The target is a bacterial protein containing a DUF7674 domain, and the sequence used here may be only one domain of it. Its binding site is a mostly helical surface with adjoining loops, where aromatic side chains lie among acidic ones.

Target sequence: MNSKKLNMMLIENFPNLIDKYNEEVEWQEGDDTGSHTVYGDVLAPYLIECIVQNNESEVIKILKFIERILELNIKYSDEVIAFSILERIEYEYRNSILLNSNYGELSKKVIEEIRKFNSQ

The starting design, an 84-residue minibinder: GDEDMAELIADVKALEAEVIAHAGKMSPELYEDLMGMVRPAIRMLRSGKFSKKKKKRIRKKRRRIRRLLRFLIRSHELEEEEEQ

Here is the predicted structure of the unmutated complex.
């Protein structure tokens, strides 16, 4: 798994993000831009927007997509999900019922590790 | 203003130095991604050709990278303590 493949997966599953993706990468490394950037600066803000707007169906879709990536059990993509999405979301939206009711099992384990780490 | 910009450039350059200093605590892929965030930001800020929105994005990236570095440093310290 490399960043190009992981970034393609995002746009294939969320084609409505193509304009935000292009806007984000054009001033950086273009199509060579790393997935910590793309997921952290494109997907995470979109997820936050959906949480704020109480768009339950889209939040569930995003969380299922995240869970599918974790199911691949690949170090790079696991780190992208943990560091660029879940760490931020846990920090800012810890008490969101919408999130906490809809995390997949692998995502819950990552969230628990983040919570344990932040409590020390 | 110009002093605000100078501070942001200095902060992002200091962040680059921190990423380099902690490279041993991260995978090569993570290191490359972090440098891919920091170096274009420095380049953009030095150019003087950027919008307020891009300046705000650079501040957000700085916060994300700092938070990640704090996480990596602490995780590494905990591993060393367990080995003692």
């Amino acid at each position: 798994m490399n960043s190009k493949k992981l970034n393609m997966m995002l746009i294939e599953n969320f084609p409505n993000l193509i304009d935000k993706y292009n806007e984000e990468v054009e001033w950086q490394e273009g199509d060579d831009t790393g997935s910590h950037t793309v997921y952290g600066d494109v997907l995470a803000p979109y997820l936050i927007e959906c949480i704020v707007q109480n768009n339950e169906s889209e939040v569930i879709k995003i969380l299922k997509f995240i869970e599918r990536i974790l199911e691949l059990n690949i170090k790079y993509s696991d780190e992208v999900i943990a560091f660029s999405i879940l760490e931020r979301i846990e920090y800012e939206y810890r008490n969101s019922i919408l999130l906490n009711s809809n995390y997949g099992e692998l995502s819950k384990k990552v969230i628990e590790e983040i919570r344990k780490f932040n409590s020390q | 203003g110009d002093e605000d910009m100078a501070e942001l450039i200095a902060d992002v350059k200091a962040l680059e130095a921190e990423v380099i200093a902690h490279a041993g605590k991260m995978s090569p892929e993570l290191y490359e991604d972090l440098m891919g965030m920091v170096r274009p930001a420095i380049r953009m800020l030095r150019s003087g050709k950027f919008s307020k929105k891009k300046k705000k994005r650079i501040r957000k990236k700085r916060r994300r990278i700092r938070r990640l570095l704090r996480f990596l440093i602490r995780s590494h310290e905990l591993e060393e303590e367990e080995e003692q």

All structures and changes in binding described here are predictions; nothing has been measured. Each variant is compared with the working design, the best so far, and its mutation is carried forward only if it improves on that design.

## Variant 1: D33H

Is the D33H variant expected to bind the target less well than the starting design? Yes, far weaker binding is predicted.

Asp33, in the binder's second helix, hydrogen-bonds to the backbone of target Ser35 and His36 and to Tyr76, while resting against Gly34. With histidine, the binder cannot be placed reliably on the target. A compact carboxylate can accept several hydrogen bonds at once, which a bulkier ring probably cannot do here.

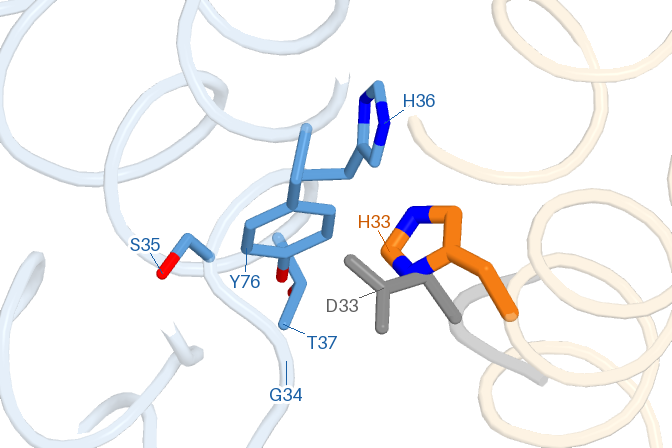
D33H beside target Gly34, Ser35, His36 and Tyr76, with the old side chain gray, the new one orange and target residues blue. Each close-up shows one of several predicted models, with close polar atoms joined by dashes; the text goes by what most predictions agree on, which may be fewer bonds.

## Variant 2: K61L

Is K61L predicted to make the binder less effective at binding the target? Yes, much less effective.

Lys61, in the binder's third helix, forms salt bridges with target Glu24 and Asp41 and lies against Trp27. Leucine has no charge to offer and only grazes Trp27 and Asp41. In this design, it appears to give up the salt bridges without gaining good packing in return.

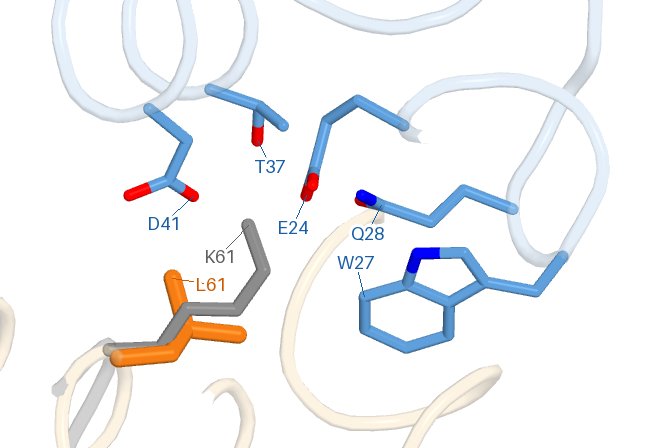
K61L with target Glu24, Trp27 and Asp41.

## Variant 3: M37K

Would M37K be a predicted gain or loss for binding? A large loss.

Met37, in the binder's second helix, nestles against target His36 and Thr37. The lysine variant has no dependable modelled position on the target. The two side chains are similar in length, so the likely problem is burying a charge where a nonpolar chain fitted.

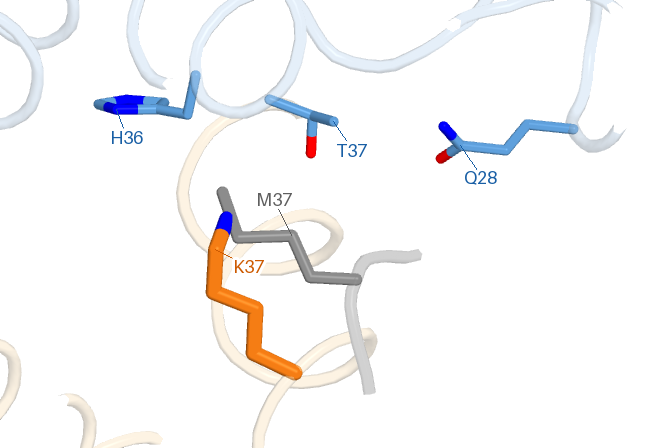
M37K with target Gln28, His36 and Thr37.

## Variant 4: R67K

Is R67K expected to hurt or help binding? It hurts.

Arg67, in the binder's third helix, forms a salt bridge with target Glu87 and leans on Tyr91. Lysine keeps the charge but only brushes these residues, and binder Leu30 loses contact with target Phe83. Arginine's longer reach and flat tip may suit this particular arrangement better.

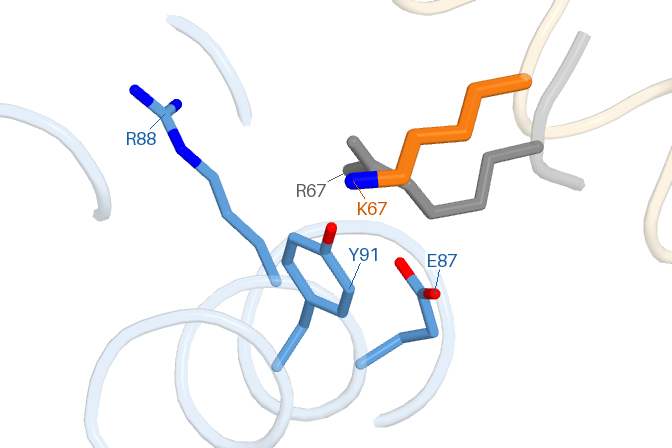
R67K with target Glu87, Arg88 and Tyr91.

## Variant 5: P40T

Is complex formation predicted to be favoured or disfavoured by P40T? Favoured, and this variant becomes the working design.

Proline and threonine at this position in the binder's second helix both contact target Trp27 and Gln28. The differences lie elsewhere. Binder Ser27 gains contacts with target Lys75 and Tyr76 and a backbone hydrogen bond to Glu79, while binder Leu30, Met37 and Lys61 lose some packing. Threonine restores the backbone NH that proline lacks, which may let the helix settle differently.

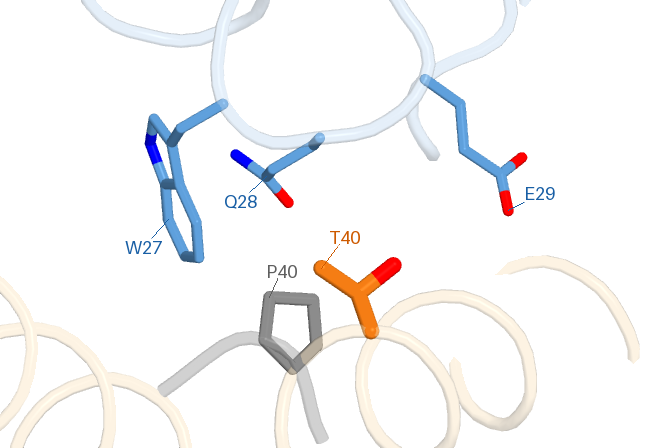
P40T with target Trp27, Gln28 and Glu29.

## Variant 6: K54D

Is the K54D variant predicted to bind less well than the working design? Yes, weaker binding is expected.

Lys54, in the binder's third helix, lies against target Trp27. Aspartate makes no lasting contact, and binder Ser27 loses the interactions it has just gained. A short acid is probably a poor partner for the tryptophan ring, and may also be repelled by the target's nearby acidic residues.

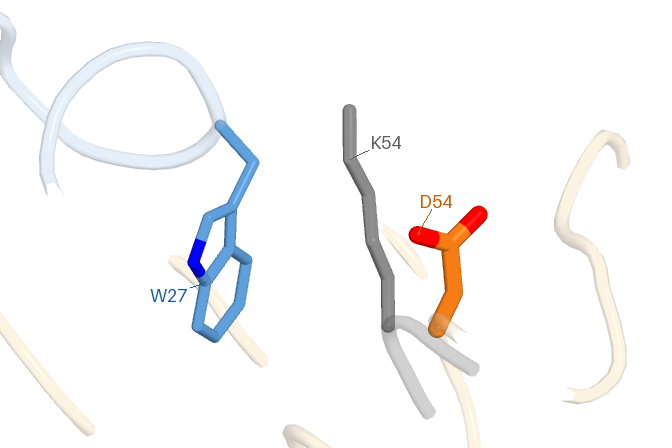
K54D with target Trp27.

## Variant 7: L68K

Does L68K render the binder less effective in the prediction? Yes, less effective.

Leu68, in the binder's third helix, sits against target His36 and Phe83. Lysine keeps these neighbours and adds a hydrogen bond to Ser84, and a salt bridge appears between binder Glu82 and target Lys116. However, binder Arg64 loses packing against target His36 and Gly40, and binder Lys54 leaves Trp27. The new polar contacts apparently do not repay the cost of placing a charge against this aromatic patch.

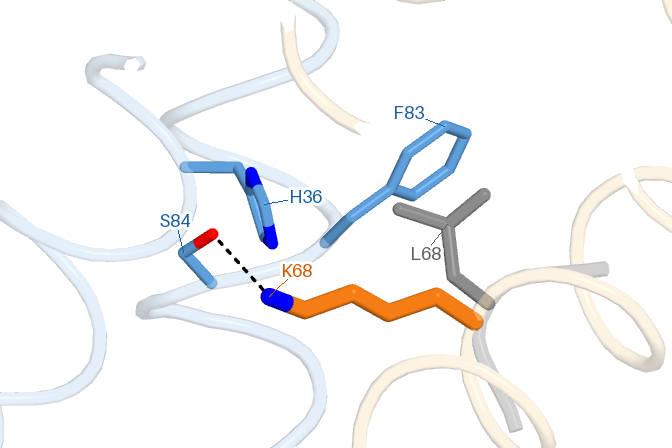
L68K with target His36, Phe83 and Ser84.

## Variant 8: F71L

Would F71L be a gain or a loss for predicted binding? Neither, so Phe71 stays.

From the binder's third helix, Phe71 contacts target Phe83, Glu87, Ile114 and Phe117. Leucine retains all but Ile114, while binder Lys53 loses its salt bridge to target Glu23. A smaller hydrophobic side chain seems to cover this patch adequately.

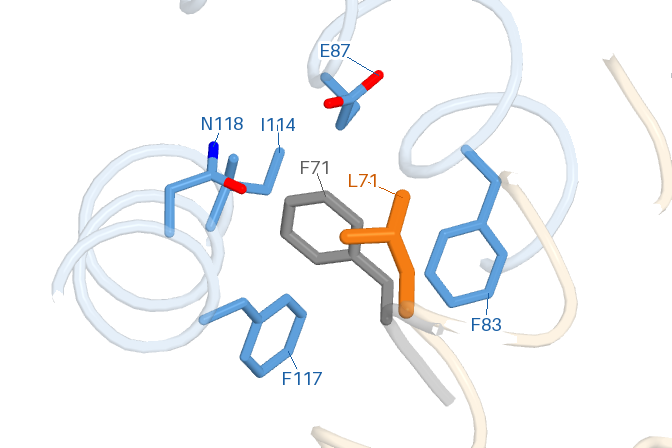
F71L with target Phe83, Glu87, Ile114 and Phe117.

## Variant 9: K53R

Should K53R hurt or help binding, according to the prediction? Neither.

Lys53, in the binder's third helix, forms a salt bridge with target Glu23, and arginine does the same. Either positive side chain appears to serve, and the working design keeps its lysine.

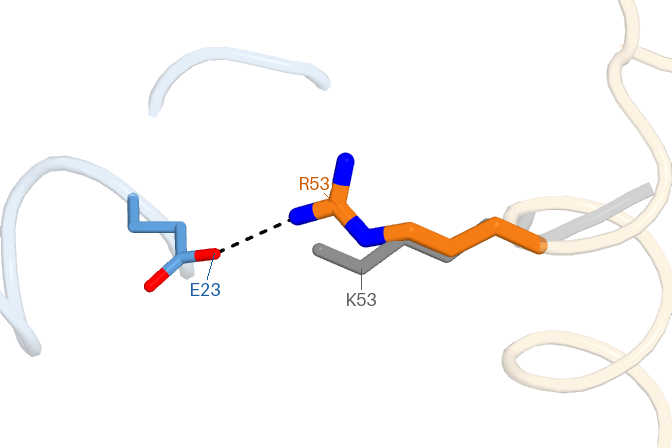
K53R with target Glu23.

## Variant 10: K61L

With Thr40 now in place, is modelled complex formation favoured or disfavoured by K61L? Favoured, and the mutation joins the working design.

Binder Lys61 again has salt bridges to target Glu24 and Asp41, here with a hydrogen bond to Thr37. Leucine gives these up but now sits firmly against Trp27. Binder Arg39 gains a salt bridge to target Glu29, and binder Arg43 hydrogen-bonds to the backbone of target Trp27 and Gln28, although binder Ser27 loses its hold on Tyr76 and Glu79.

Only P40T separates this variant from variant 2. It plausibly allows a fit in which leucine and the arginines can all engage the Trp27 loop.

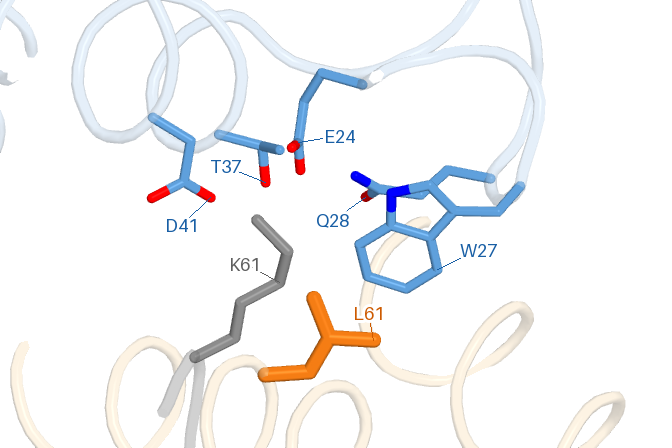
K61L with target Glu24, Trp27, Gln28, Thr37 and Asp41.

## Variant 11: S27L

Is weaker binding expected from the S27L variant? No, comparable binding is predicted, and serine stays.

Ser27, in the binder loop before the second helix, now has no persistent target contact. Leucine reaches target Lys75, Tyr76 and Glu79. The added contact brings no evident benefit, perhaps because these partly charged surroundings offer leucine little burial.

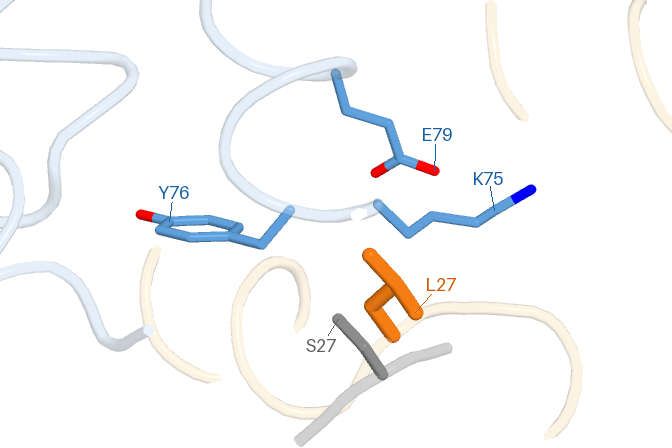
S27L with target Lys75, Tyr76 and Glu79.

## Variant 12: F71L

Is F71L predicted to make the current working design less effective? No, about equally effective, so it is again left out.

Binder Phe71 rests against target Phe83 and Phe117. Leucine contacts both and also Glu87. Meanwhile, binder Leu30 meets target His36, and binder Arg64 trades packing against His36 for a hydrogen bond to its backbone and contact with Gly40. As before, the position seems not to need an aromatic ring.

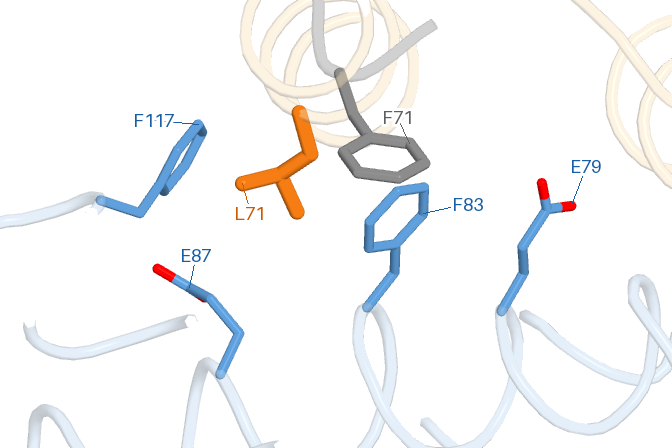
F71L with target Phe83, Glu87 and Phe117.

## Variant 13: E29T

Would E29T be an expected gain or loss for binding? Neither one.

Binder Glu29, early in the second helix, lies against target Tyr76. Threonine keeps that contact, touches Asn2 and hydrogen-bonds to the backbone of Met1, while binder Lys60 loses contact with target Trp27. A chain terminus is often mobile, which could make these new contacts worth little.

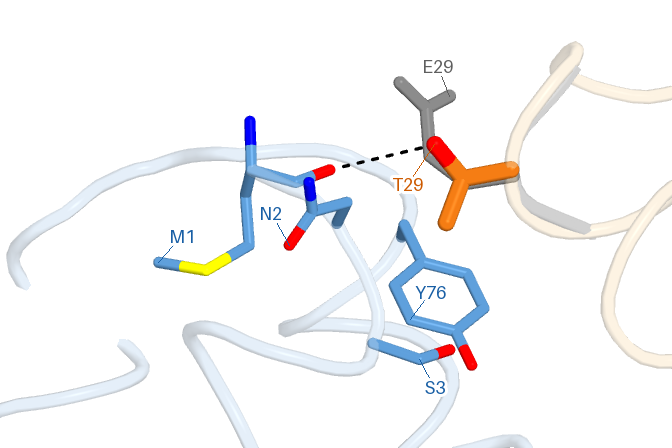
E29T with target Met1, Asn2 and Tyr76.

## Variant 14: R67T

Is R67T predicted to hurt or help binding? Neither, and arginine is retained.

Binder Arg67 has a salt bridge to target Glu87, whereas threonine makes no sustained contact. The bridge therefore looks dispensable in this design. The contacts do not fully explain why lysine was costly earlier, though the working design has changed since then.

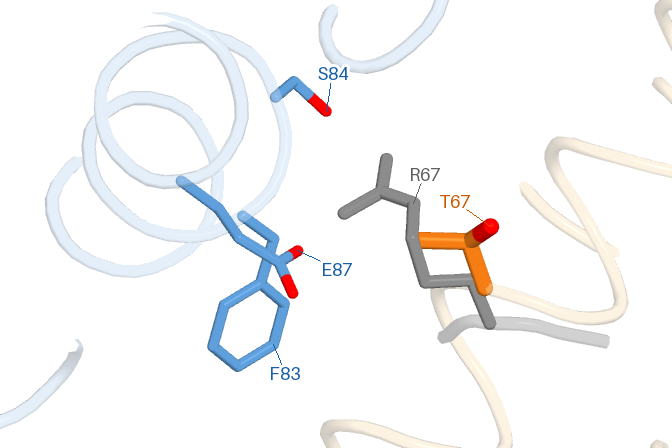
R67T with target Phe83, Ser84 and Glu87.

## Variant 15: E29I

Does the prediction have E29I favouring or disfavouring complex formation? Neither; formation is essentially unaffected.

Isoleucine keeps the contact that binder Glu29 makes with target Tyr76 and adds Asn2. Acidic, polar and hydrophobic side chains all fare alike here, suggesting a tolerant position at the rim of the interface.

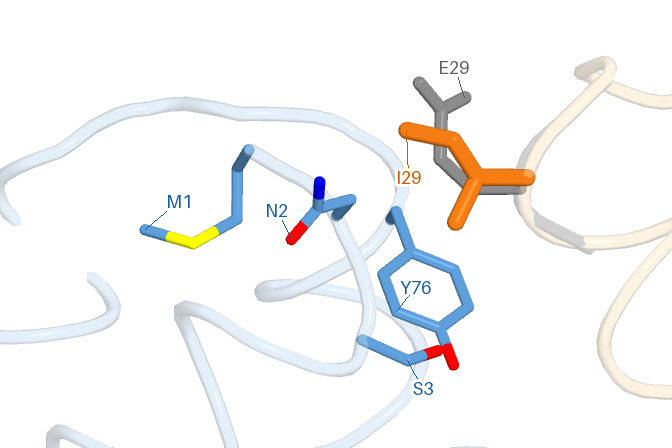
E29I with target Met1, Asn2 and Tyr76.

## Variant 16: R74N

Is the R74N variant expected to bind less well than the working design? No, similar binding is predicted.

Arg74, late in the binder's third helix, leans against target Phe117. The shorter asparagine does not stay in touch with the target, so this outlying contact probably contributes little. Arginine remains in the working design.

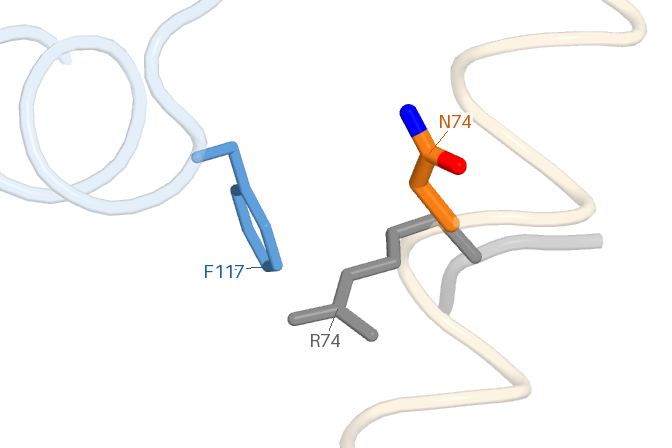
R74N with target Phe117.

## Variant 17: L30A

Is L30A expected to render the binder less effective? No, more effective, and it enters the working design.

Leu30, in the binder's second helix, only skims target His36, Tyr76 and Glu79, and alanine lightly touches the last two. The new contacts come from the third helix: binder Arg67 meets target Phe83, and binder Phe71 and Leu72 meet target Glu79. Binder Lys60 loses its Glu24 salt bridge and its packing against Trp27 and Asp41. Removing loosely fitted bulk may let the third helix settle closer to the target's Glu79 and Phe83.

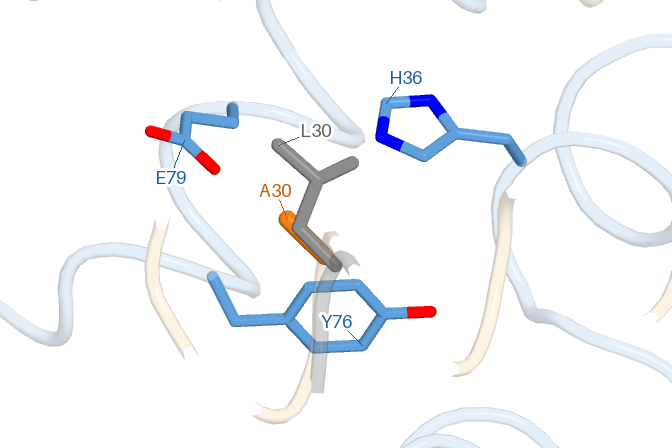
L30A with target His36, Tyr76 and Glu79.

## Variant 18: S27L

With Ala30 in place, would S27L be a gain or a loss for predicted binding? Neither, so serine stays.

Binder Ser27 makes only glancing contact with target Lys75, Tyr76 and Glu79. Leucine settles against Lys75 and Tyr76, but binder Asp33 loses its hydrogen bond to the target Ser35 backbone, and binder Leu72 leaves Glu79. These changes may offset one another.

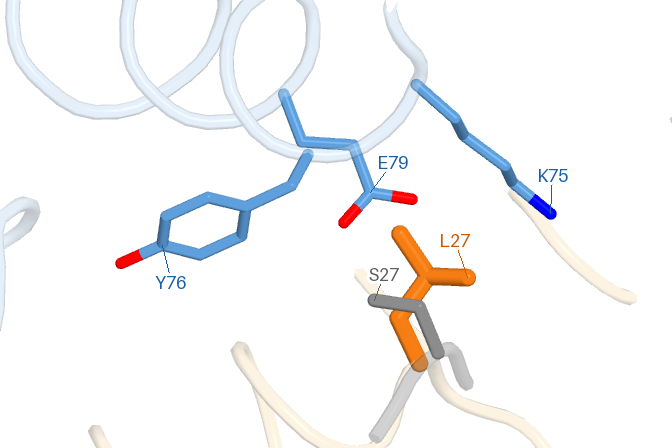
S27L with target Lys75, Tyr76 and Glu79.

## What the target asks of a binder

The best design is variant 17, which carries P40T, K61L and L30A. It is predicted to bind far better than the starting design, and its interface is modelled with confidence.

Final sequence: GDEDMAELIADVKALEAEVIAHAGKMSPEAYEDLMGMVRTAIRMLRSGKFSKKKKKRIRKLRRRIRRLLRFLIRSHELEEEEEQ

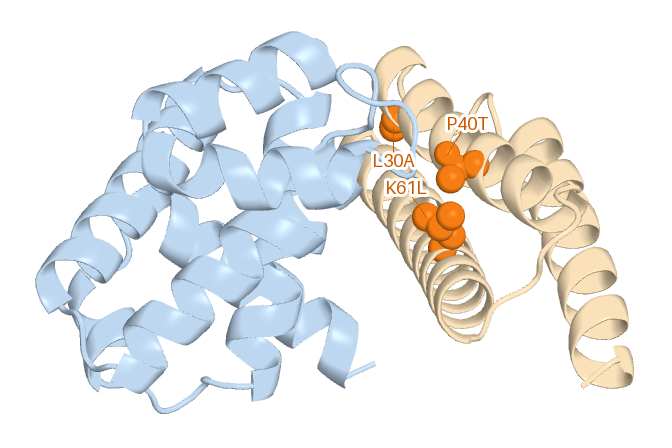
The whole final complex, with the target pale blue, the binder pale orange and the side chains that differ from the start shown as orange spheres.

The predictions favour an interface carried by the binder's second and third helices. They favour aspartate at binder position 33, hydrogen-bonded to target Ser35, His36 and Tyr76, with uncharged, hydrophobic side chains at positions 37 and 68, near target His36. Against target Phe83, position 71 takes phenylalanine or leucine equally well, while position 30 does better with alanine than leucine.

Around target Trp27, they favour binder Thr40 and Leu61, the leucine only once the threonine is present. Binder Met44 and Arg57 also contact this tryptophan, and Arg43 hydrogen-bonds to the loop's backbone. Positive side chains complement the target's acids, with binder Arg39 meeting target Glu29 and binder Lys60 and Arg64 meeting Asp41, although these residues are not tested individually.

The predictions argue against histidine at binder position 33, lysine at 37 or 68, aspartate at 54 and, at least in the starting design, lysine at 67. Extra contacts from positions 27 and 29 bring no predicted gain, and shortening Arg67 or Arg74 in the later design costs little.